The target is a lipoprotein from Xanthomonadaceae.

Target sequence: MGILILAFAVSACAHSTVKPLIDTRPAVNVQELEGRFRFPKCVVSVPLTQDQAIASAGSVGAPRINERQEWRELTEKIAPGDELRHVWCMPRRGRGGVDLVGLFRGKHLLAEVHTVFVD

Starting nanobody binder, numbered sequentially along the chain: EVQLVESGGGLVQPGGSLRLSCAASGSIASARILAWYRQAPGKGRELVAGINPLDGELYADSVKGRFTISRDNAKNTLYLQMNSLRPEDTAVYYCAFYGPGGGSRRLKGYWGQGTLVTVSS

The two are predicted to dock like this:
Amino acid sequence: MGILILAFAVSACAHSTVKPLIDTRPAVNVQELEGRFRFPKCVVSVPLTQDQAIASAGSVGAPRINERQEWRELTEKIAPGDELRHVWCMPRRGRGGVDLVGLFRGKHLLAEVHTVFVD
Amino acid sequence: EVQLVESGGGLVQPGGSLRLSCAASGSIASARILAWYRQAPGKGRELVAGINPLDGELYADSVKGRFTISRDNAKNTLYLQMNSLRPEDTAVYYCAFYGPGGGSRRLKGYWGQGTLVTVSS
Repeated sequence: MGILILAFAVSACAHSTVKPLIDTRPAVNVQELEGRFRFPKCVVSVPLTQDQAIASAGSVGAPRINERQEWRELTEKIAPGDELRHVWCMPRRGRGGVDLVGLFRGKHLLAEVHTVFVD
Repeated sequence: EVQLVESGGGLVQPGGSLRLSCAASGSIASARILAWYRQAPGKGRELVAGINPLDGELYADSVKGRFTISRDNAKNTLYLQMNSLRPEDTAVYYCAFYGPGGGSRRLKGYWGQGTLVTVSS
């Protein structure tokens, strides 16, 4: 009796398929996050591993974010149960914006590394 | 030099639909952020919808479920499909393109001149 072994992962091409899913019902406090950045409209990703967060930052123009000092400082703060999430905020009035990887503890943002500046 | 030209505005009755287009002179594939803003008479400019390199779509609460942002990189065009239009949607609509050119780790914003949408019976 044979066992059929199916499906190896398809090799990913070097294209922009490394995109985190947007969390449509996030457990983190988006309203508090919006208040911190002068009330932009924000979305957050699902929780990410460190490797996923690095790849996500690369996809928005911040390759090798893990080589930055602020990244090492952020990762030194990680405790069990903490989450990394990509945060994207559009200003309501058309100037500036927020794009960052955030360290969340429960509902709250504890630390962040900005990927690119929008202004 | 990037130039943006909006089109598709006009007069429409409440409940109607319009599709706005934003044609770019440069490639929109290099854009990190694409957005529609609007400015109603006597008010400040406000975000309507945005799309980022993560394909995350972001909508103002007042338009969610009625408006859809999309892009076509081959046609170098950003779209805003506006359904179930209301009088309070009356505004000049602007497209915005944020991409390289702002320096290290910075995006530069480019804006069109706008297209007028009037929703009136």

All structures and binding outcomes here are computational predictions, and none has been measured.

## Trial 1: L107→F

Problem: Binder L107, in CDR3, packs against target V116 and forms a backbone hydrogen bond with target F117. What does L107→F do?

Solution: The mutation is predicted to be deleterious and is dropped. F107 adds contacts with target V118 and D119, but binder I33 loses target V118 and binder R105 stops packing on target F117. The larger ring may gain its contacts at its neighbors' expense.

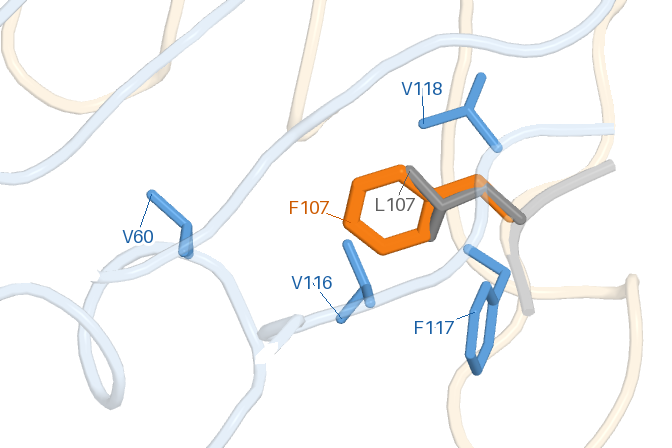
L107→F beside target V116, F117 and V118, with the old side chain gray, the new one orange and target residues blue. Each close-up shows one of several predicted models, with close polar atoms joined by dashes; the text follows the consensus of the predictions, so the two can differ.

## Trial 2: E57→T

Problem: Binder E57, in CDR2, has no steady contact with the target. Does E57→T matter?

Solution: It is predicted to be beneficial and enters the working design. T57 only grazes target I22, V43 and W88, while binder I33 loses target V118. These contacts explain little, though a small, uncharged residue may sit more comfortably than glutamate near this hydrophobic patch.

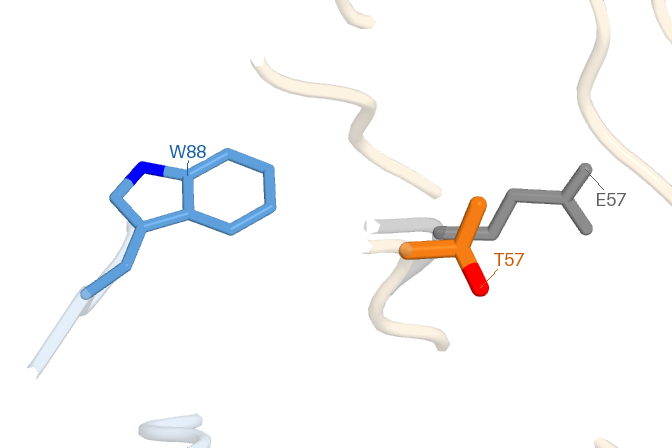
E57→T near target W88.

## Trial 3: R32→L

Problem: Binder R32, in CDR1, lies against target V60 and G61. How does R32→L fare?

Solution: The variant is predicted to bind more weakly, so arginine stays. L32 makes no steady contact, perhaps because it lacks the reach of arginine's long, flexible chain.

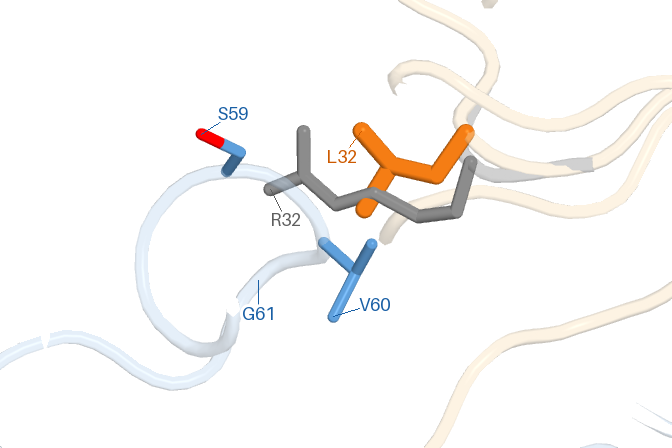
R32→L beside target S59, V60 and G61.

## Trial 4: G50→L and L107→F

Problem: Binder G50, in CDR2, brushes target W88. In the working design, binder L107 packs on target V116 and V118 and makes backbone hydrogen bonds with target F117 and D119. What follows from G50→L with L107→F?

Solution: The pair is predicted to be severely damaging and is discarded. No reliable binding pose emerges. Leucine may not fit where glycine sat, but L107→F was already unfavorable and G50→L is not tested alone.

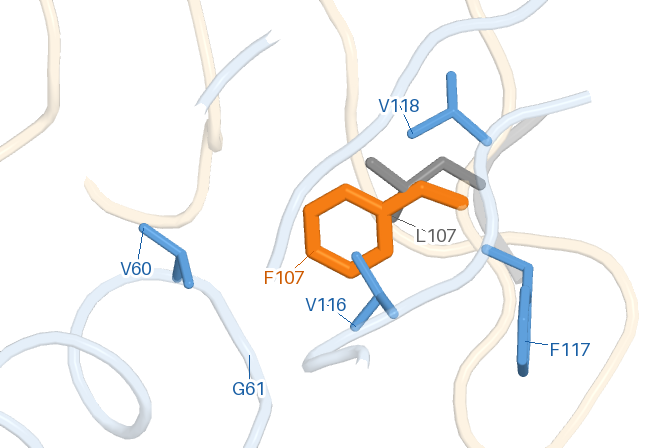
L107→F with target V116, F117 and V118.

## Trial 5: G102→S

Problem: Binder G102, in CDR3, makes no lasting contact with the target. What is the effect of G102→S?

Solution: The change is predicted to be neutral, and the working design keeps glycine. Serine also stays clear of the target, which probably leaves its hydroxyl nothing to contribute.

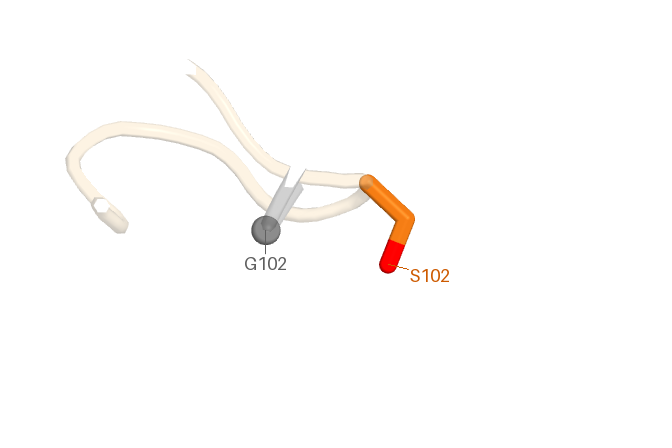
G102→S, with the earlier binder superimposed and no target residue close enough to draw.

## Trial 6: Y98→V

Problem: Binder Y98, in CDR3, packs on target V118 and hydrogen-bonds to the backbone of target G94. What happens with Y98→V?

Solution: This mutation is predicted to be strongly deleterious and is rejected. The complex cannot be modelled with confidence. Valine has neither the broad ring nor the hydroxyl, so it probably cannot span the same surface.

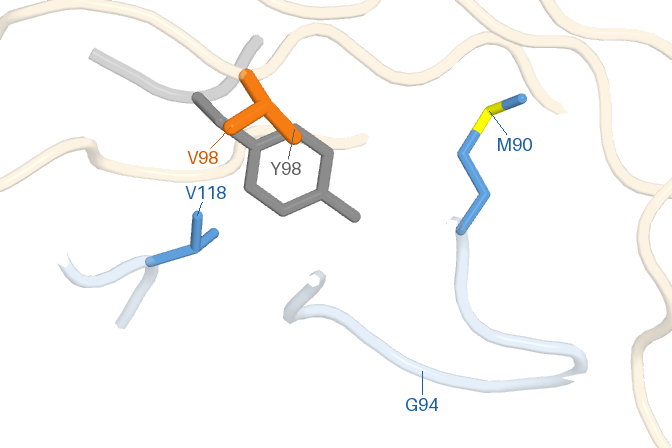
Y98→V among target M90, G94 and V118.

## Trial 7: G56→P

Problem: Binder G56, in CDR2, lightly touches target I22 and W88. How does the design respond to G56→P?

Solution: It is predicted to bind much more weakly, so glycine remains. P56 has no steady contact. Binder I33 gains target P91 and V118, but in the binder's framework Y37 loses target M90 and L47 loses its backbone hydrogen bond to target R92. Proline's constrained backbone may reshape the loop and shift how the binder sits.

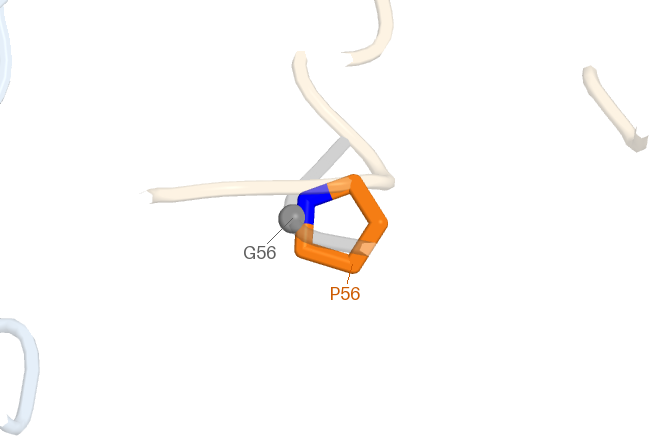
G56→P, with the earlier binder superimposed and no target residue within drawing range.

## Trial 8: G56→R and L107→R

Problem: Binder G56 sits at the edge of target I22 and W88, while binder L107 lies along target V116 to D119. What do G56→R and L107→R do together?

Solution: They are predicted to be highly damaging, and neither is kept. R56 packs on target I22 and hydrogen-bonds to the backbone of target P20, and R107 retains leucine's contacts. Binder R32 loses target V60, and binder Y37 loses target M90. Positive charges may be costly against these hydrophobic surfaces, but the two effects cannot be separated.

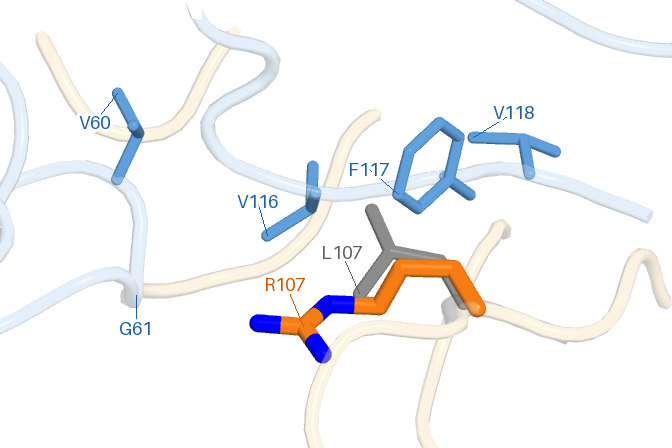
L107→R beside target V116, F117 and V118.

## Trial 9: R32→I

Problem: Binder R32 still rests on target V60 and G61. What does R32→I bring?

Solution: The mutation is predicted to be very deleterious and is set aside. It yields no dependable pose. Like leucine, isoleucine is shorter than arginine and uncharged, and its branch next to the backbone may also disturb CDR1.

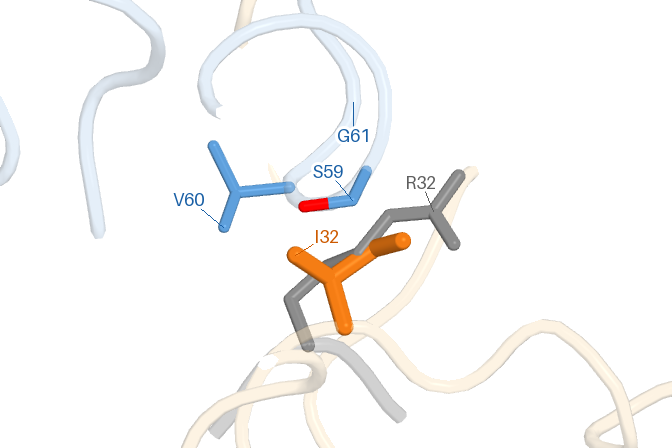
R32→I near target S59, V60 and G61.

## Trial 10: D55→G and G56→V

Problem: In CDR2, binder D55 forms a salt bridge with target K19, and binder G56 skims target I22 and W88. What is the result of D55→G with G56→V?

Solution: The pair is predicted to be advantageous, and both join the working design. G55 gives up the salt bridge, while V56 packs against target I22 and W88. Binder Y98 gains target M90, and binder R32 loses target V60. Hydrophobic packing may outweigh the ion pair, with glycine helping the loop adjust, though neither mutation is tested alone.

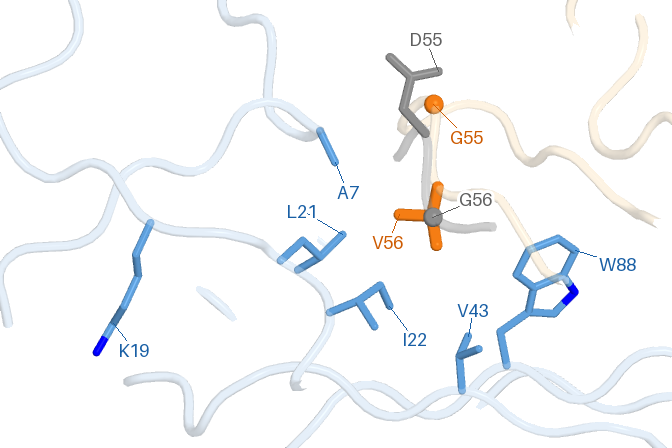
D55→G and G56→V with target K19, I22, V43 and W88.

## Trial 11: L58→M

Problem: Binder L58, in CDR2, packs against target strand residues K41, V43, W88 and M90. What does L58→M change?

Solution: It is predicted to be tolerated without a clear gain, so leucine stays. M58 touches the same residues, presumably because it is similar in size and also hydrophobic.

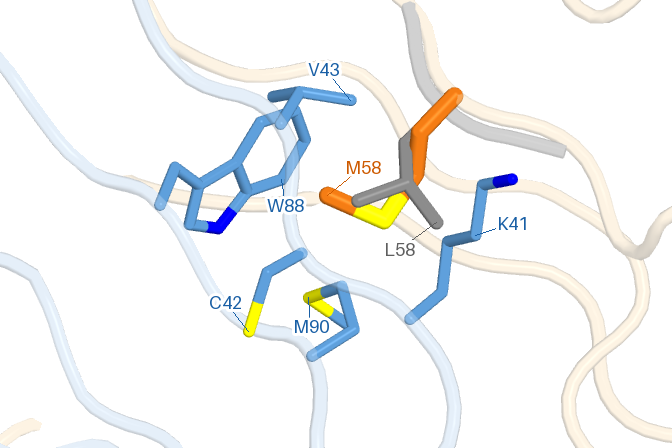
L58→M against target K41, V43, W88 and M90.

## Trial 12: R105→Y

Problem: Binder R105, in CDR3, forms a salt bridge with target E70 and a backbone hydrogen bond with target F117. It also packs against target R68, a like charge. How does R105→Y fare?

Solution: The variant is predicted to bind more weakly and is not adopted. Y105 keeps the packing and backbone bond but loses the salt bridge. Binder R32 regains target V60 and G61, while binder Y98 loses target M90. The attraction to target E70 seems worth more than relief from the repulsion.

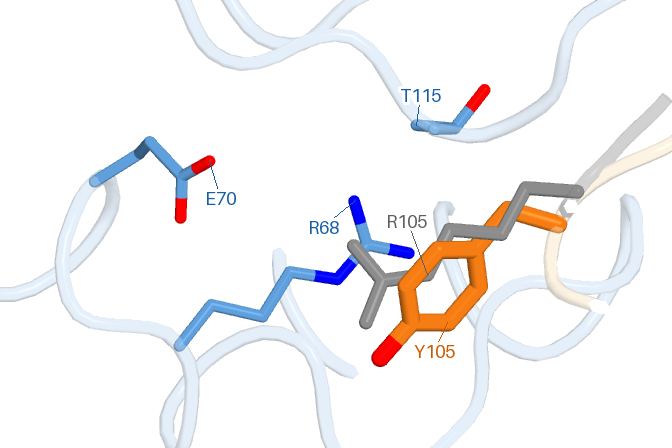
R105→Y beside target R68, E70 and T115.

## Trial 13: L58→F

Problem: Binder L58 rests on the patch formed by target K41, V43, W88 and M90. What happens with L58→F?

Solution: This change is predicted to be severely deleterious, and leucine is retained. The binder adopts a different pose, with F58 against target V43, V44 and H86. A rigid ring is probably too bulky for a space that accepts leucine or methionine.

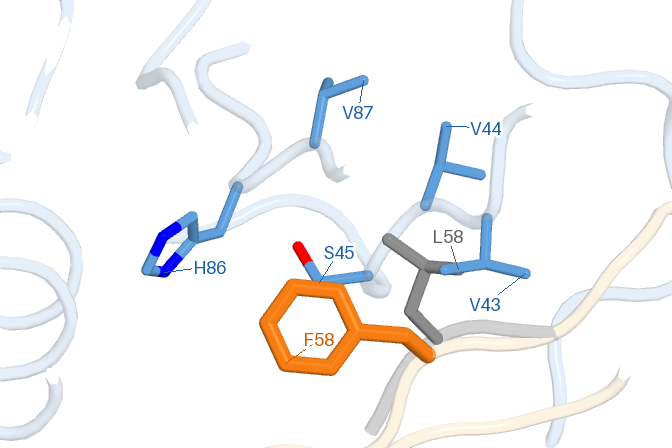
L58→F near target V43, V44 and H86, with the earlier binder superimposed.

## Trial 14: I33→V and Y98→V

Problem: Binder I33, in CDR1, packs on target W88 and M90. Binder Y98 contacts target M90 and V118 and hydrogen-bonds to the backbone of target G94. What comes of I33→V with Y98→V?

Solution: Together they are predicted to be strongly damaging and are dropped. V33 keeps isoleucine's contacts, but V98 retains only target V118, and binder R45 loses a hydrogen bond to the backbone of target R93. Given trial 6, losing tyrosine is the likelier cause, and the effect of I33→V remains unknown.

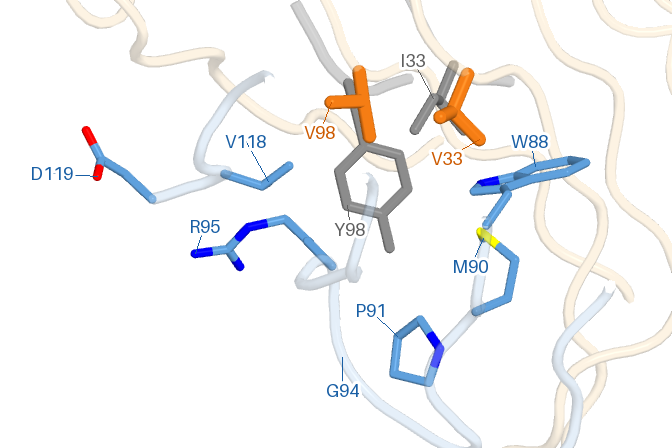
I33→V and Y98→V among target W88, M90, G94 and V118.

## Trial 15: L58→K

Problem: Binder L58 touches hydrophobic target V43, W88 and M90 as well as target K41. What does L58→K do?

Solution: The design is predicted to bind far more weakly, so the mutation is discarded. No credible pose is found. Lysine would probably bury a positive charge in a hydrophobic site, next to the like charge of target K41.

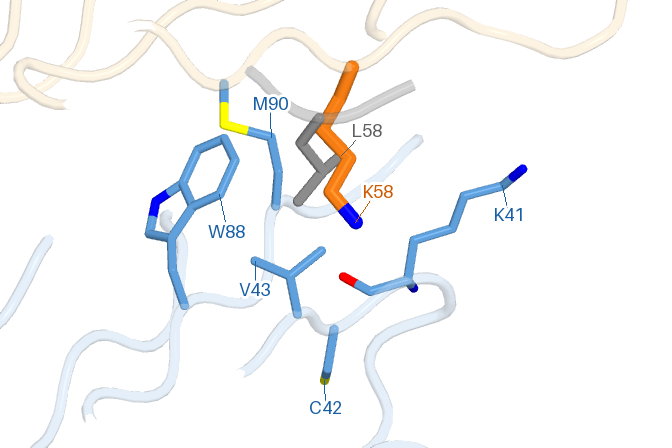
L58→K with target K41, V43, W88 and M90.

## Trial 16: L54→N

Problem: Binder L54, in CDR2, now packs on target helix residues S59 and V60. What is the effect of L54→N?

Solution: It is predicted to be neutral, and the working design is unchanged. N54 packs on target P20 and hydrogen-bonds to target S56 and S59. These polar contacts apparently compensate for the lost leucine packing.

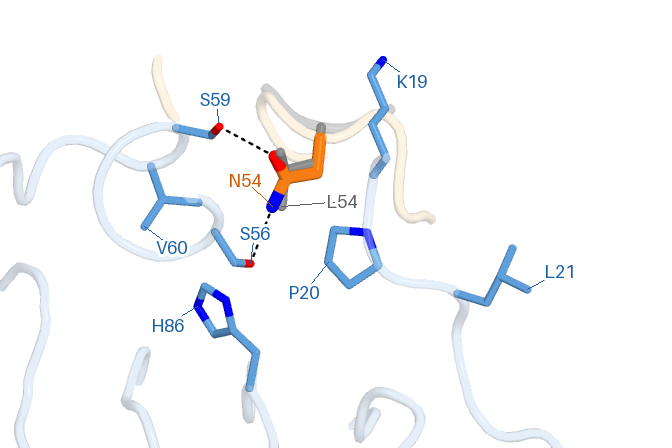
L54→N among target P20, S56, S59 and V60.

## Trial 17: G109→P

Problem: Binder G109, in CDR3, makes only glancing contact with D119, the target's last residue. How does G109→P fare?

Solution: The mutation is predicted to be beneficial and is carried forward. P109 packs on target D119, as does binder R106, while binder I33 gains target V118 and binder L54 gains target K19. Binder R45 and Y98 lose their hydrogen bonds to the backbone of target R93 and G94, respectively. Proline may stiffen CDR3 in a shape that suits the end of the target chain.

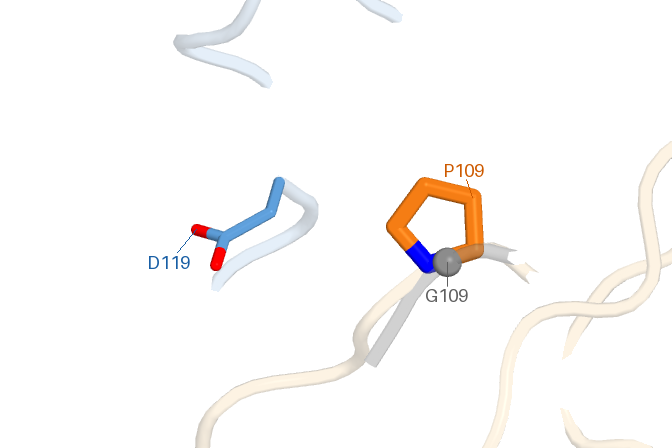
G109→P beside target D119.

## Trial 18: R105→Y and P109→D

Problem: Binder R105 pairs with target E70 and contacts target R68 and F117, while binder P109 rests on target D119. What follows from R105→Y with P109→D?

Solution: The combination is predicted to be highly deleterious and is rejected. Y105 again lacks the salt bridge, and D109 has no steady contact. Among other shifts, binder R106 loses target D119 and binder I33 loses target V118. R105→Y alone was less damaging in an earlier design, so aspartate may add to the cost by removing proline's rigidity and repelling target D119.

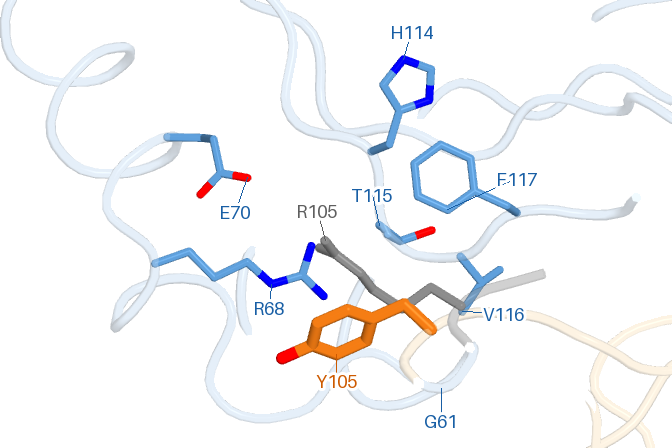
R105→Y with target R68, E70 and F117.

## The resulting design

The best design overall comes from trial 17 and carries D55→G, G56→V, E57→T and G109→P. It is predicted to bind much more tightly than the starting nanobody, with a confidently modelled interface.

Final sequence: EVQLVESGGGLVQPGGSLRLSCAASGSIASARILAWYRQAPGKGRELVAGINPLGVTLYADSVKGRFTISRDNAKNTLYLQMNSLRPEDTAVYYCAFYGPGGGSRRLKPYWGQGTLVTVSS

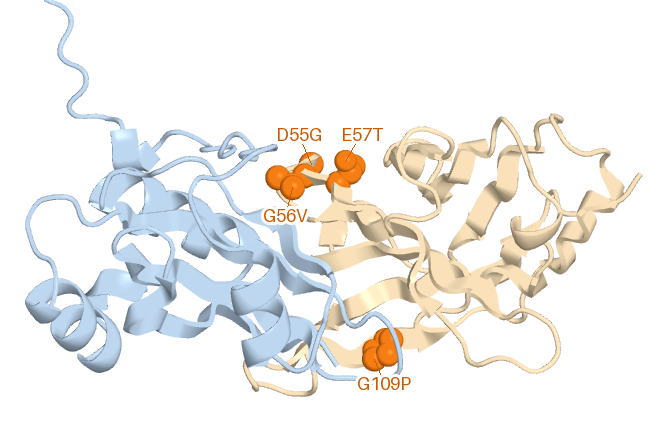
The final complex, with the target pale blue, the binder pale orange and side chains that differ from the start as orange spheres.

## What this target wants

The predictions favor close hydrophobic packing over target I22, V43, W88, M90 and V118, supplied by binder I33, V56, L58 and Y98. Binder position 58 suits leucine or methionine, and position 98 prefers tyrosine to valine. In CDR2, the favored stretch is G55, V56 and T57, while position 54 accepts either leucine or asparagine.

Along target V116 to D119, the models favor backbone hydrogen bonds from binder R105 and L107, with proline at binder position 109. Arginine is preferred at binder positions 32 and 105, the latter pairing with target E70. In the final model, binder E46, D61 and R106 also form salt bridges with target R93, K41 and D119, respectively, although these positions are never varied.

In the binder, the predictions argue against phenylalanine at 58 or 107, lysine at 58, proline at 56, and leucine or isoleucine at 32. Leucine at 50, arginine at 56 or 107, and aspartate at 109 are also suspect, but each appears only in an unfavorable pair.